# Reading an antibody interface with cold shock protein CspA

A glutamate on a short helix stands out in this site on CspA, a cold shock protein from Pseudomonadota: in the starting antibody Fv, arginines from both chains reached toward it. All the structures and binding effects described here were predicted by computation, and none was measured.

Target sequence: MAMGIVKWFNSSKGYGFIRPDDGSADVFVHISAVEKAGYATLEEGARVSYEIKAGRSGKTSAEDLRVG

Starting Fv: VH: QVQLVQSGAEVKKPGASVKVSCKASGYTEDNSQDNWVRQAPGQGLEWMGWIAAIFDSTNYAQKVQGRVTMTADTSTSTAYMDLRSLRSDDTAVYYCARRIFDESHIEKIVWGQGTTVTVSS VL: DIVMTQTPLSLSVTPGQPASISCKSSQSLLASNGDNYLYWYLQKPGQPPQLLIYKASNRASGVPDRFSGSGSGTDFTLKISRVEAEDVGIYYCMQMVRSSRTFGQGTKVEIK

Structure prediction before any mutation:
């Protein structure tokens, strides 16, 4: 389980980025993960917990989100 | 403009399965979410679930949870909805509605022409 | 699930006259970013639904400016300033604030 701050998110573009607390590279988050967690969007500056998962191209993304 | 073409009408008996396809023609983005919506004869619209193929992510309506599987093939821009253990009240027109995400701020939702599934005893 | 209630369920309009359709939700559709996740569709006879309005007030591409949406929170309105013959069909509101989308019952608009 990782923690971070939403750097930005745009629901029309369908993605955004989380800045991890540990100073590692920004983590991609797709709107599908946001909606699956029960949110319509993410607000810039929100604190989130998440899991980093490898996607179909080997690129990583945030999944299993919880705001707060 | 993106057009969605769905597979043809199906007639099934109770207990069978049906798999409906929804293929994009023309230009499309890889980043999309396909919603499946059905409409029983003379009735309103009922959401069944969505799939975001790029991340193998799905969410299903509770009413069909356990009987539905949504899949996609991104190489052919095709989404599939497989509904099992069919009942007469599954008789409906099944639509795919593709929510397309791009760099614009304009929301894009494109609907297929619909697929009639008739379940008769 | 969020219940979406449309009124009226049927509307008969003289061509060129305005029409107004109400959609009320059982829970707020206002998300943390200030957007209302309320969508309007028109289903013309024999056709699939087509998007008219997204996020309560934004016209979809190619939609004439006689269509306008308004409202926030739980109360939303679709207005057609001058109804034309091509506007007949069933109008649906839909919420997308939750992953499980829900639709209103539909409002049938006819020309008298």
């Amino acid at each position: 389980m990782a923690m971070g701050i939403v750097k930005w998110f745009n629901s029309s573009k369908g993605y955004g980025f989380i800045r991890p607390d540990d100073g590692s590279a920004d983590v991609f988050v797709h709107i599908s993960a946001v909606e699956k967690a029960g949110y319509a969007t993410l607000e810039e500056g929100a604190r989130v917990s998440y899991e980093i998962k490898a996607g179909r191209s080997g690129k990583t993304s945030a999944e299993d989100l919880r705001v707060g | 403009q993106v057009q969605l073409v769905q597979s043809g009408a199906e007639v099934k008996k109770p207990g069978a399965s049906v798999k409906v396809s929804c293929k994009a023609s023309g230009y499309t983005e890889d980043n999309s979410q396909d919603n499946w919506v059905r409409q029983a004869p003379g009735q309103g619209l009922e959401w069944m679930g969505w799939i975001a193929a790029i991340f193998d992510s799905t969410n299903y309506a509770q009413k069909v949870q356990g009987r539905v599987t949504m899949t996609a093939d991104t190489s052919t821009s095709t989404a599939y909805m497989d509904l099992r253990s069919l009942r007469s009240d599954d008789t409906a027109v099944y639509y795919c509605a593709r929510r397309i995400f791009d760099e614009s701020h304009i929301e894009k939702i494109v609907w297929g022409q619909g697929t009639t599934v008739t379940v008769s005893s | 699930d969020i219940v979406m209630t449309q009124t009226p369920l049927s509307l008969s309009v003289t061509p060129g006259q305005p029409a107004s359709i109400s959609c009320k939700s059982s829970q707020s559709l206002l998300a943390s970013n200030g957007d209302n996740y309320l969508y309007w569709y028109l289903q013309k006879p024999g056709q699939p639904p087509q998007l008219l309005i997204y996020k309560a007030s934004n016209r979809a591409s190619g939609v004439p400016d006689r269509f306008s949406g308004s409202g926030s929170g739980t109360d939303f309105t679709l207005k057609i300033s001058r109804v034309e013959a091509e506007d007949v069909g069933i109008y649906y509101c839909m919420q997308m604030v939750r992953s499980s989308r829900t639709f209103g019952q539909g409002t049938k608009v006819e020309i008298k």

Numbering runs sequentially along each chain, so that glutamate is target Glu35. Each round modified the parent, meaning the best design up to that point.

## CDR-H3 and the target's Ser12 loop

Round 1 put D102T on the heavy chain, and predicted affinity increased relative to the parent. Asp102 had only grazed target Ser12 and Lys13, whereas Thr102 made a backbone-to-backbone hydrogen bond with Ser12. Heavy His105 and light Lys55 also gained bonds to that serine, suggesting that the loops settled together more closely. The substitution was kept.

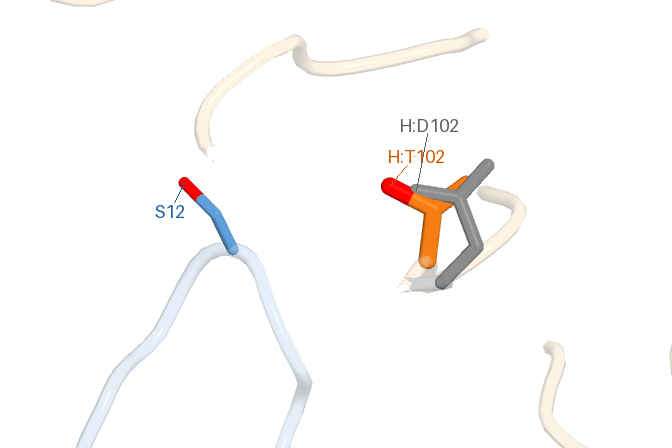
Heavy D102T beside target Ser12, with the old side chain in gray, the new one in orange and the target in blue. Each close-up shows one of several predicted models, with close polar atoms joined by dashes; the discussion ignores those that don't recur across predictions.

In round 2, the predicted outcome of heavy E107Q was a loss of binding. Both side chains merely brushed target Ser12, but light Tyr37 stopped packing against target Ser11. The charge may have helped indirectly, and Glu107 stayed.

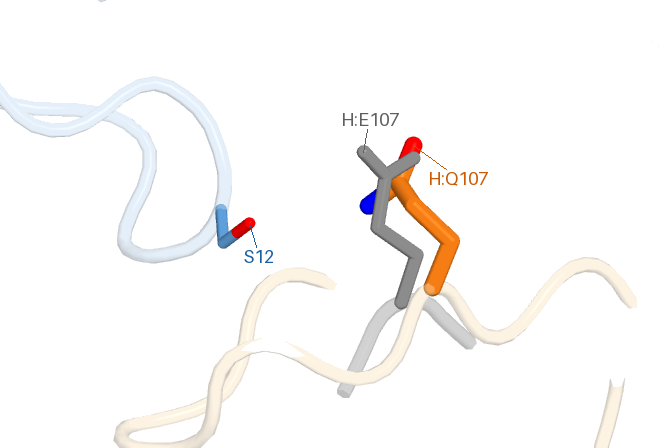
Heavy E107Q near target Ser12.

## CDR-L3 and the aromatic contact of CDR-H2

The light V97Y variant of round 3 was a worse predicted binder than the parent and was dropped. Val97 had skimmed target Tyr39 and Ala40. Tyrosine rested against Ala40, but light Ser99 lost its contact with target Glu35, so the larger ring may have displaced its own loop.

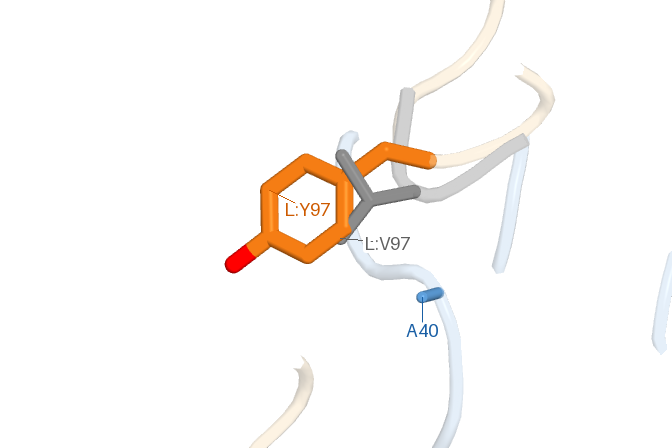
Light V97Y beside target Ala40.

In round 4, heavy F55W seemed, as modelled, to bind about as strongly as the parent. Phe55 lay against target Phe28, His30 and Ser61 on the strands, and tryptophan also reached target Gly55 and Lys59. The wider coverage brought no evident benefit, so phenylalanine remained.

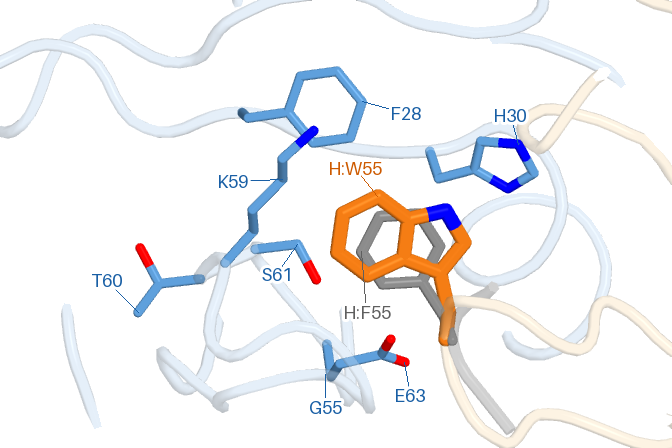
Heavy F55W among target Phe28, His30, Gly55, Lys59 and Ser61.

When it came to light R101W in round 5, predicted binding got far worse. The salt bridge to target Glu35 disappeared, tryptophan found no stable contact, and several interactions with target Ser11 and Ser12 were lost despite gains elsewhere. Poor accommodation of the bulky indole could explain this without the charge being essential. The variant was discarded.

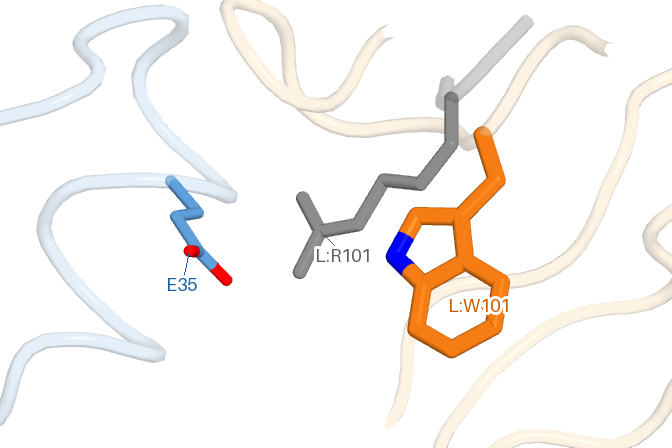
Light R101W near target Glu35.

Round 6 combined heavy S104D with light V97L, and computed affinity decreased. Heavy position 104 lost its faint contact with target Ser12 and Lys13, while leucine, like valine, hardly reached target Tyr39 and Ala40. These small changes did not explain the loss, and neither substitution was kept.

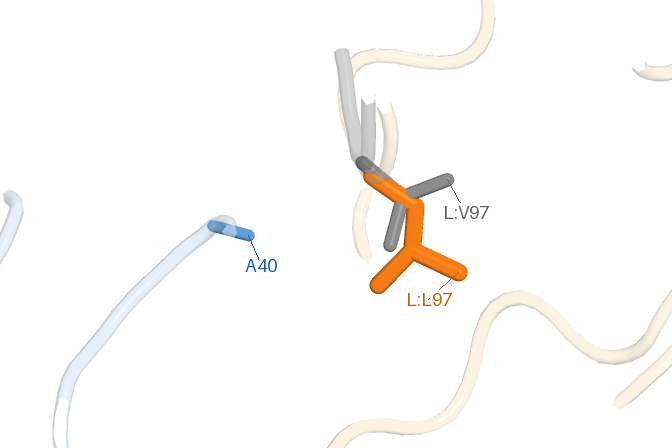
Light V97L beside target Ala40.

## The heavy chain around target Lys13

In round 7, the predicted outcome of heavy F101Y with heavy E103D was a large loss. In the parent, Phe101 nestled against target Lys13, Gly14 and Ile31, and Glu103 formed a salt bridge with Lys13. The variant could not be placed reliably on the target and was dropped. Tyrosine's hydroxyl may have been hard to accommodate, though this round could not separate the substitutions.

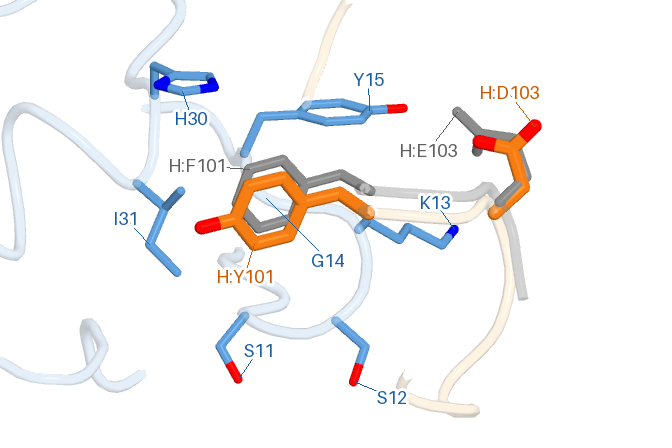
Heavy F101Y and E103D with target Lys13, Gly14, Tyr15 and Ile31.

The round 8 variant, heavy E103D with heavy H105D, was as good a predicted binder as the parent. The shorter Asp103 gave up the salt bridge to target Lys13, while Asp105 retained the backbone bond to target Ser12 and added a hydrogen bond to target Asn10. Gains and losses may have cancelled, and the parent stood.

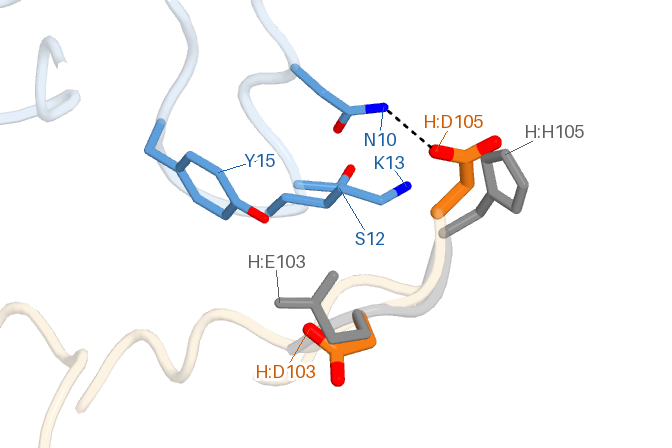
Heavy E103D and H105D with target Asn10, Ser12, Lys13 and Tyr15.

In round 9, heavy N31S with heavy D56T appeared in the prediction to bind less strongly than the parent. Asn31 had hydrogen-bonded to target His30 and the Lys13 backbone, whereas serine offered only a backbone bond to His30. Thr56 reduced a salt bridge with target Arg56 to a hydrogen bond, and light chain contacts with target Ser11 and Ser12 also suffered. Either substitution could have been responsible, and both were left behind.

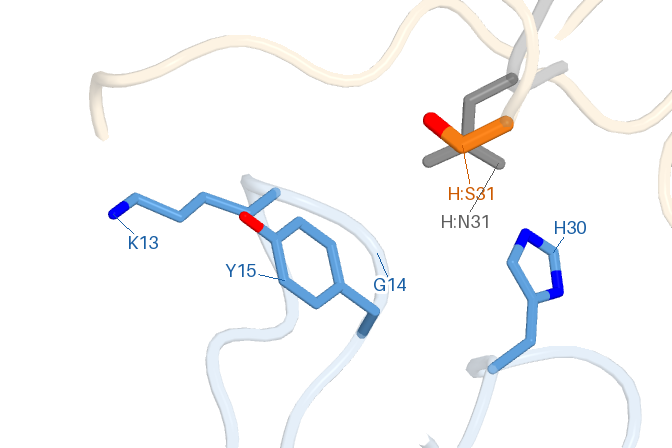
Heavy N31S with target Lys13, Gly14, Tyr15 and His30.

## CDR-H2 between the helix and the Arg56 loop

With heavy S57N in round 10, predicted binding stayed where it was. Serine had lightly touched target Ser32 and Lys36, while asparagine packed against Ser32 and hydrogen-bonded to it. Light Lys55 lost its bond to target Ser12, perhaps offsetting that gain, and the parent was unchanged.

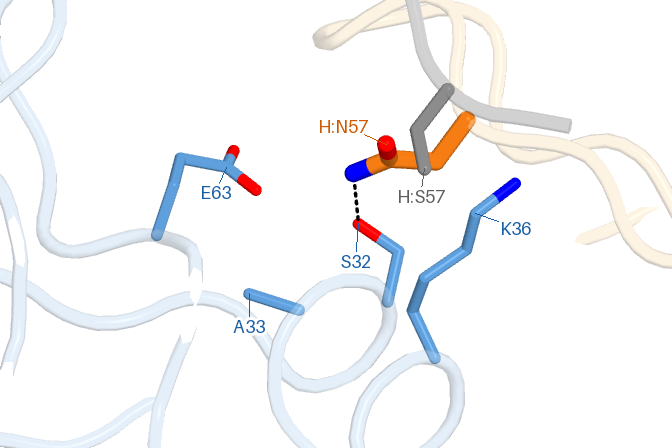
Heavy S57N with target Ser32, Ala33, Lys36 and Glu63.

Round 11 introduced heavy I54D, and predicted affinity rose. Isoleucine had sat loosely beside target Arg56, Ser57 and Lys59, whereas aspartate made a backbone-to-backbone hydrogen bond with Arg56. A carboxylate plausibly suited this basic patch better than a hydrocarbon did. Heavy Thr102 lost its bond to target Ser12, but heavy Glu107 gained one, and the variant became the parent.

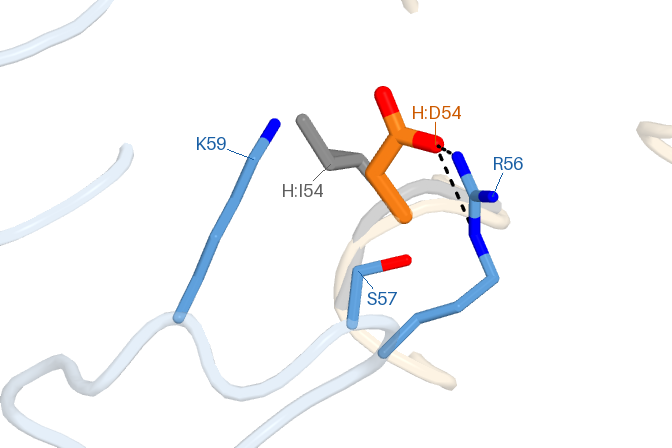
Heavy I54D beside target Arg56, Ser57 and Lys59.

## The light chain from target Glu35 to Glu43

In round 12, the computed outcome of light N33D with light R101F was an improvement, and both were carried forward. Position 33 still leaned on target Thr41, while Phe101 replaced the salt bridge to target Glu35 with packing. The light chain's arginine was therefore dispensable in this setting. Phenylalanine may have fitted where tryptophan had not, although neither substitution could be credited alone.

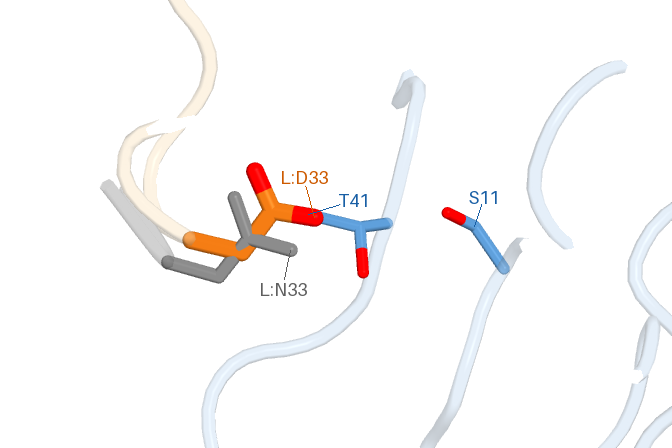
Light N33D with target Ser11 and Thr41.

The round 13 variant, light S32N with light R98K, was predicted to be as good a binder as the parent. Position 32 still packed against target Glu43, and position 98 remained at the fringe of target Gly38. These conservative swaps were not retained.

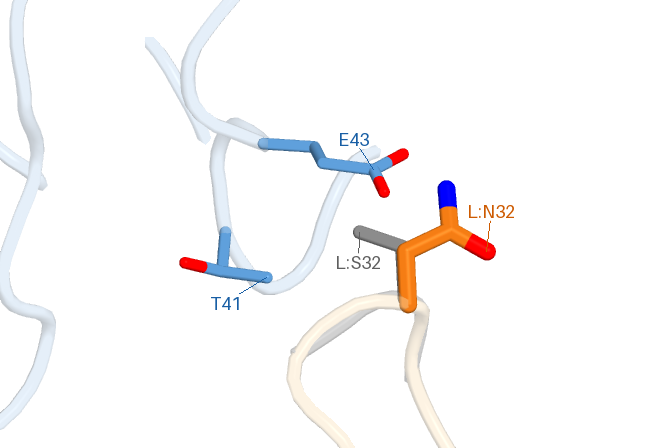
Light S32N with target Thr41 and Glu43.

## CDR-H3 and its neighbouring heavy loops

In round 14, heavy S32H with heavy H105G seemed, as modelled, to bind more strongly, and it became the parent. Position 32 scarcely touched target His30 before or after. Gly105 gave up the hydrogen bond that histidine had by then formed with target Asn10, and only grazed target Ser12 and Lys13. The contacts did not account for the gain.

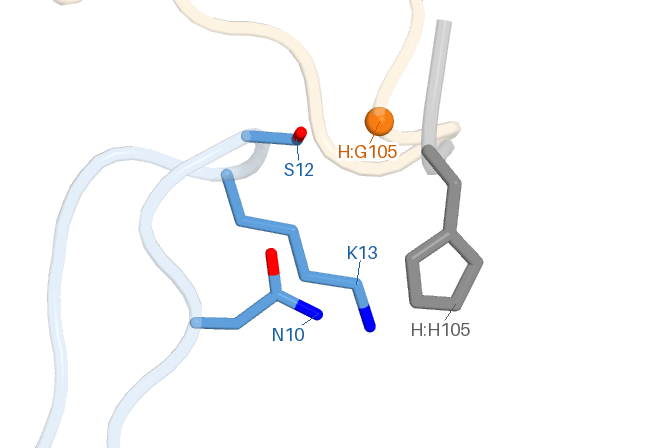
Heavy H105G with target Asn10, Ser12 and Lys13.

As for heavy S57G with heavy F101V in round 15, predicted binding got far worse, and the pair was rejected. No dependable bound arrangement emerged. Ser57 had made only glancing contact with target Lys36 and Glu63, so loss of the Phe101 ring against target Lys13, Gly14 and Ile31 was the likelier cause, though it was not isolated.

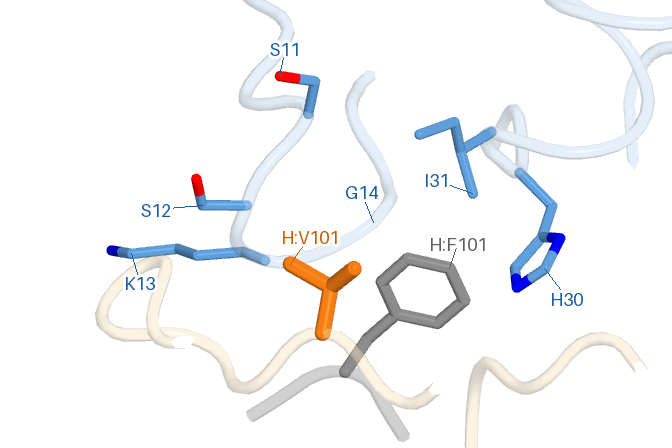
Heavy F101V laid onto the parent's pose, with target Lys13, Gly14 and Ile31.

Round 16 tested heavy E103D alone, and predicted affinity matched that of the parent, which was retained. Glu103 now packed against target Tyr15 and hydrogen-bonded to it, and aspartate preserved the bond without the packing. Together with round 8, this tolerance pointed toward F101Y as the problem in round 7.

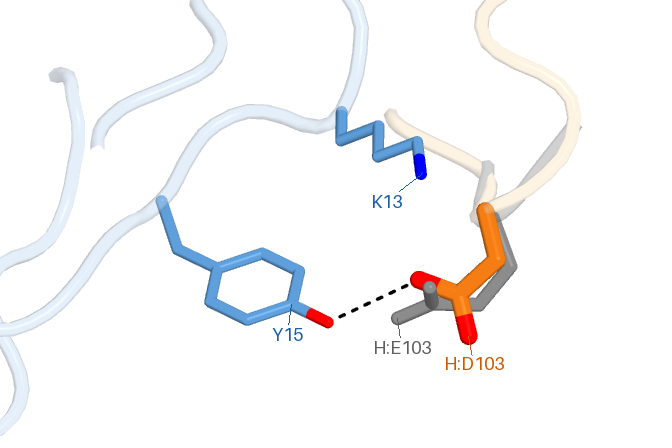
Heavy E103D with target Lys13 and Tyr15.

## The whole interface

The best design came from round 14 and was predicted to bind far better than the start. It carried heavy S32H, I54D, D102T and H105G, plus light N33D and R101F.

Final Fv: VH: QVQLVQSGAEVKKPGASVKVSCKASGYTEDNHQDNWVRQAPGQGLEWMGWIAADFDSTNYAQKVQGRVTMTADTSTSTAYMDLRSLRSDDTAVYYCARRIFTESGIEKIVWGQGTTVTVSS VL: DIVMTQTPLSLSVTPGQPASISCKSSQSLLASDGDNYLYWYLQKPGQPPQLLIYKASNRASGVPDRFSGSGSGTDFTLKISRVEAEDVGIYYCMQMVRSSFTFGQGTKVEIK

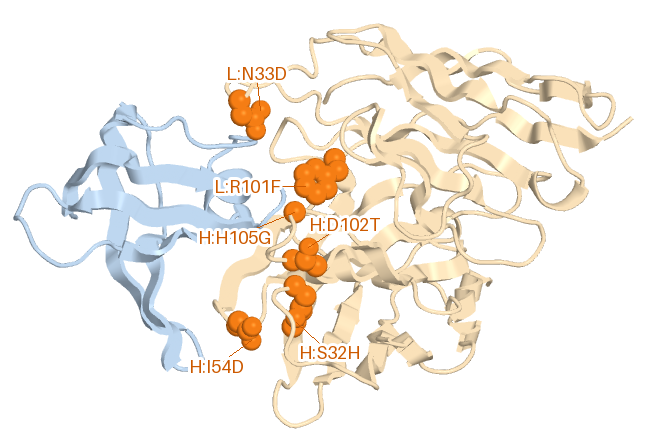
The final complex, with the target in pale blue, the binder in pale orange and side chains that differ from the start as orange spheres.

The predictions favored phenylalanine at heavy 101 against target Lys13, Gly14 and Ile31, and an aromatic ring at heavy 55 over target Phe28 and His30. They favored acidic residues at heavy 54 and 56, which ended in salt bridges with target Lys59 and Arg56 respectively. Target Glu35 was held by heavy Arg99 and Gln33, with light Phe101 packed alongside.

Around target Ser11 and Ser12, the preferred arrangement used hydrogen bonds from heavy Glu107, light Tyr37 and light Lys55, with neutral threonine at heavy 102. Heavy Asn31 supplied a polar partner for target His30, and heavy 103 accepted either acid. The predictions argued against tryptophan at light 101, tyrosine at light 97, glutamine at heavy 107 and, with less certainty, replacing heavy Phe101. Extra contact at one position often brought no predicted benefit, so each substitution had to be judged across the whole interface.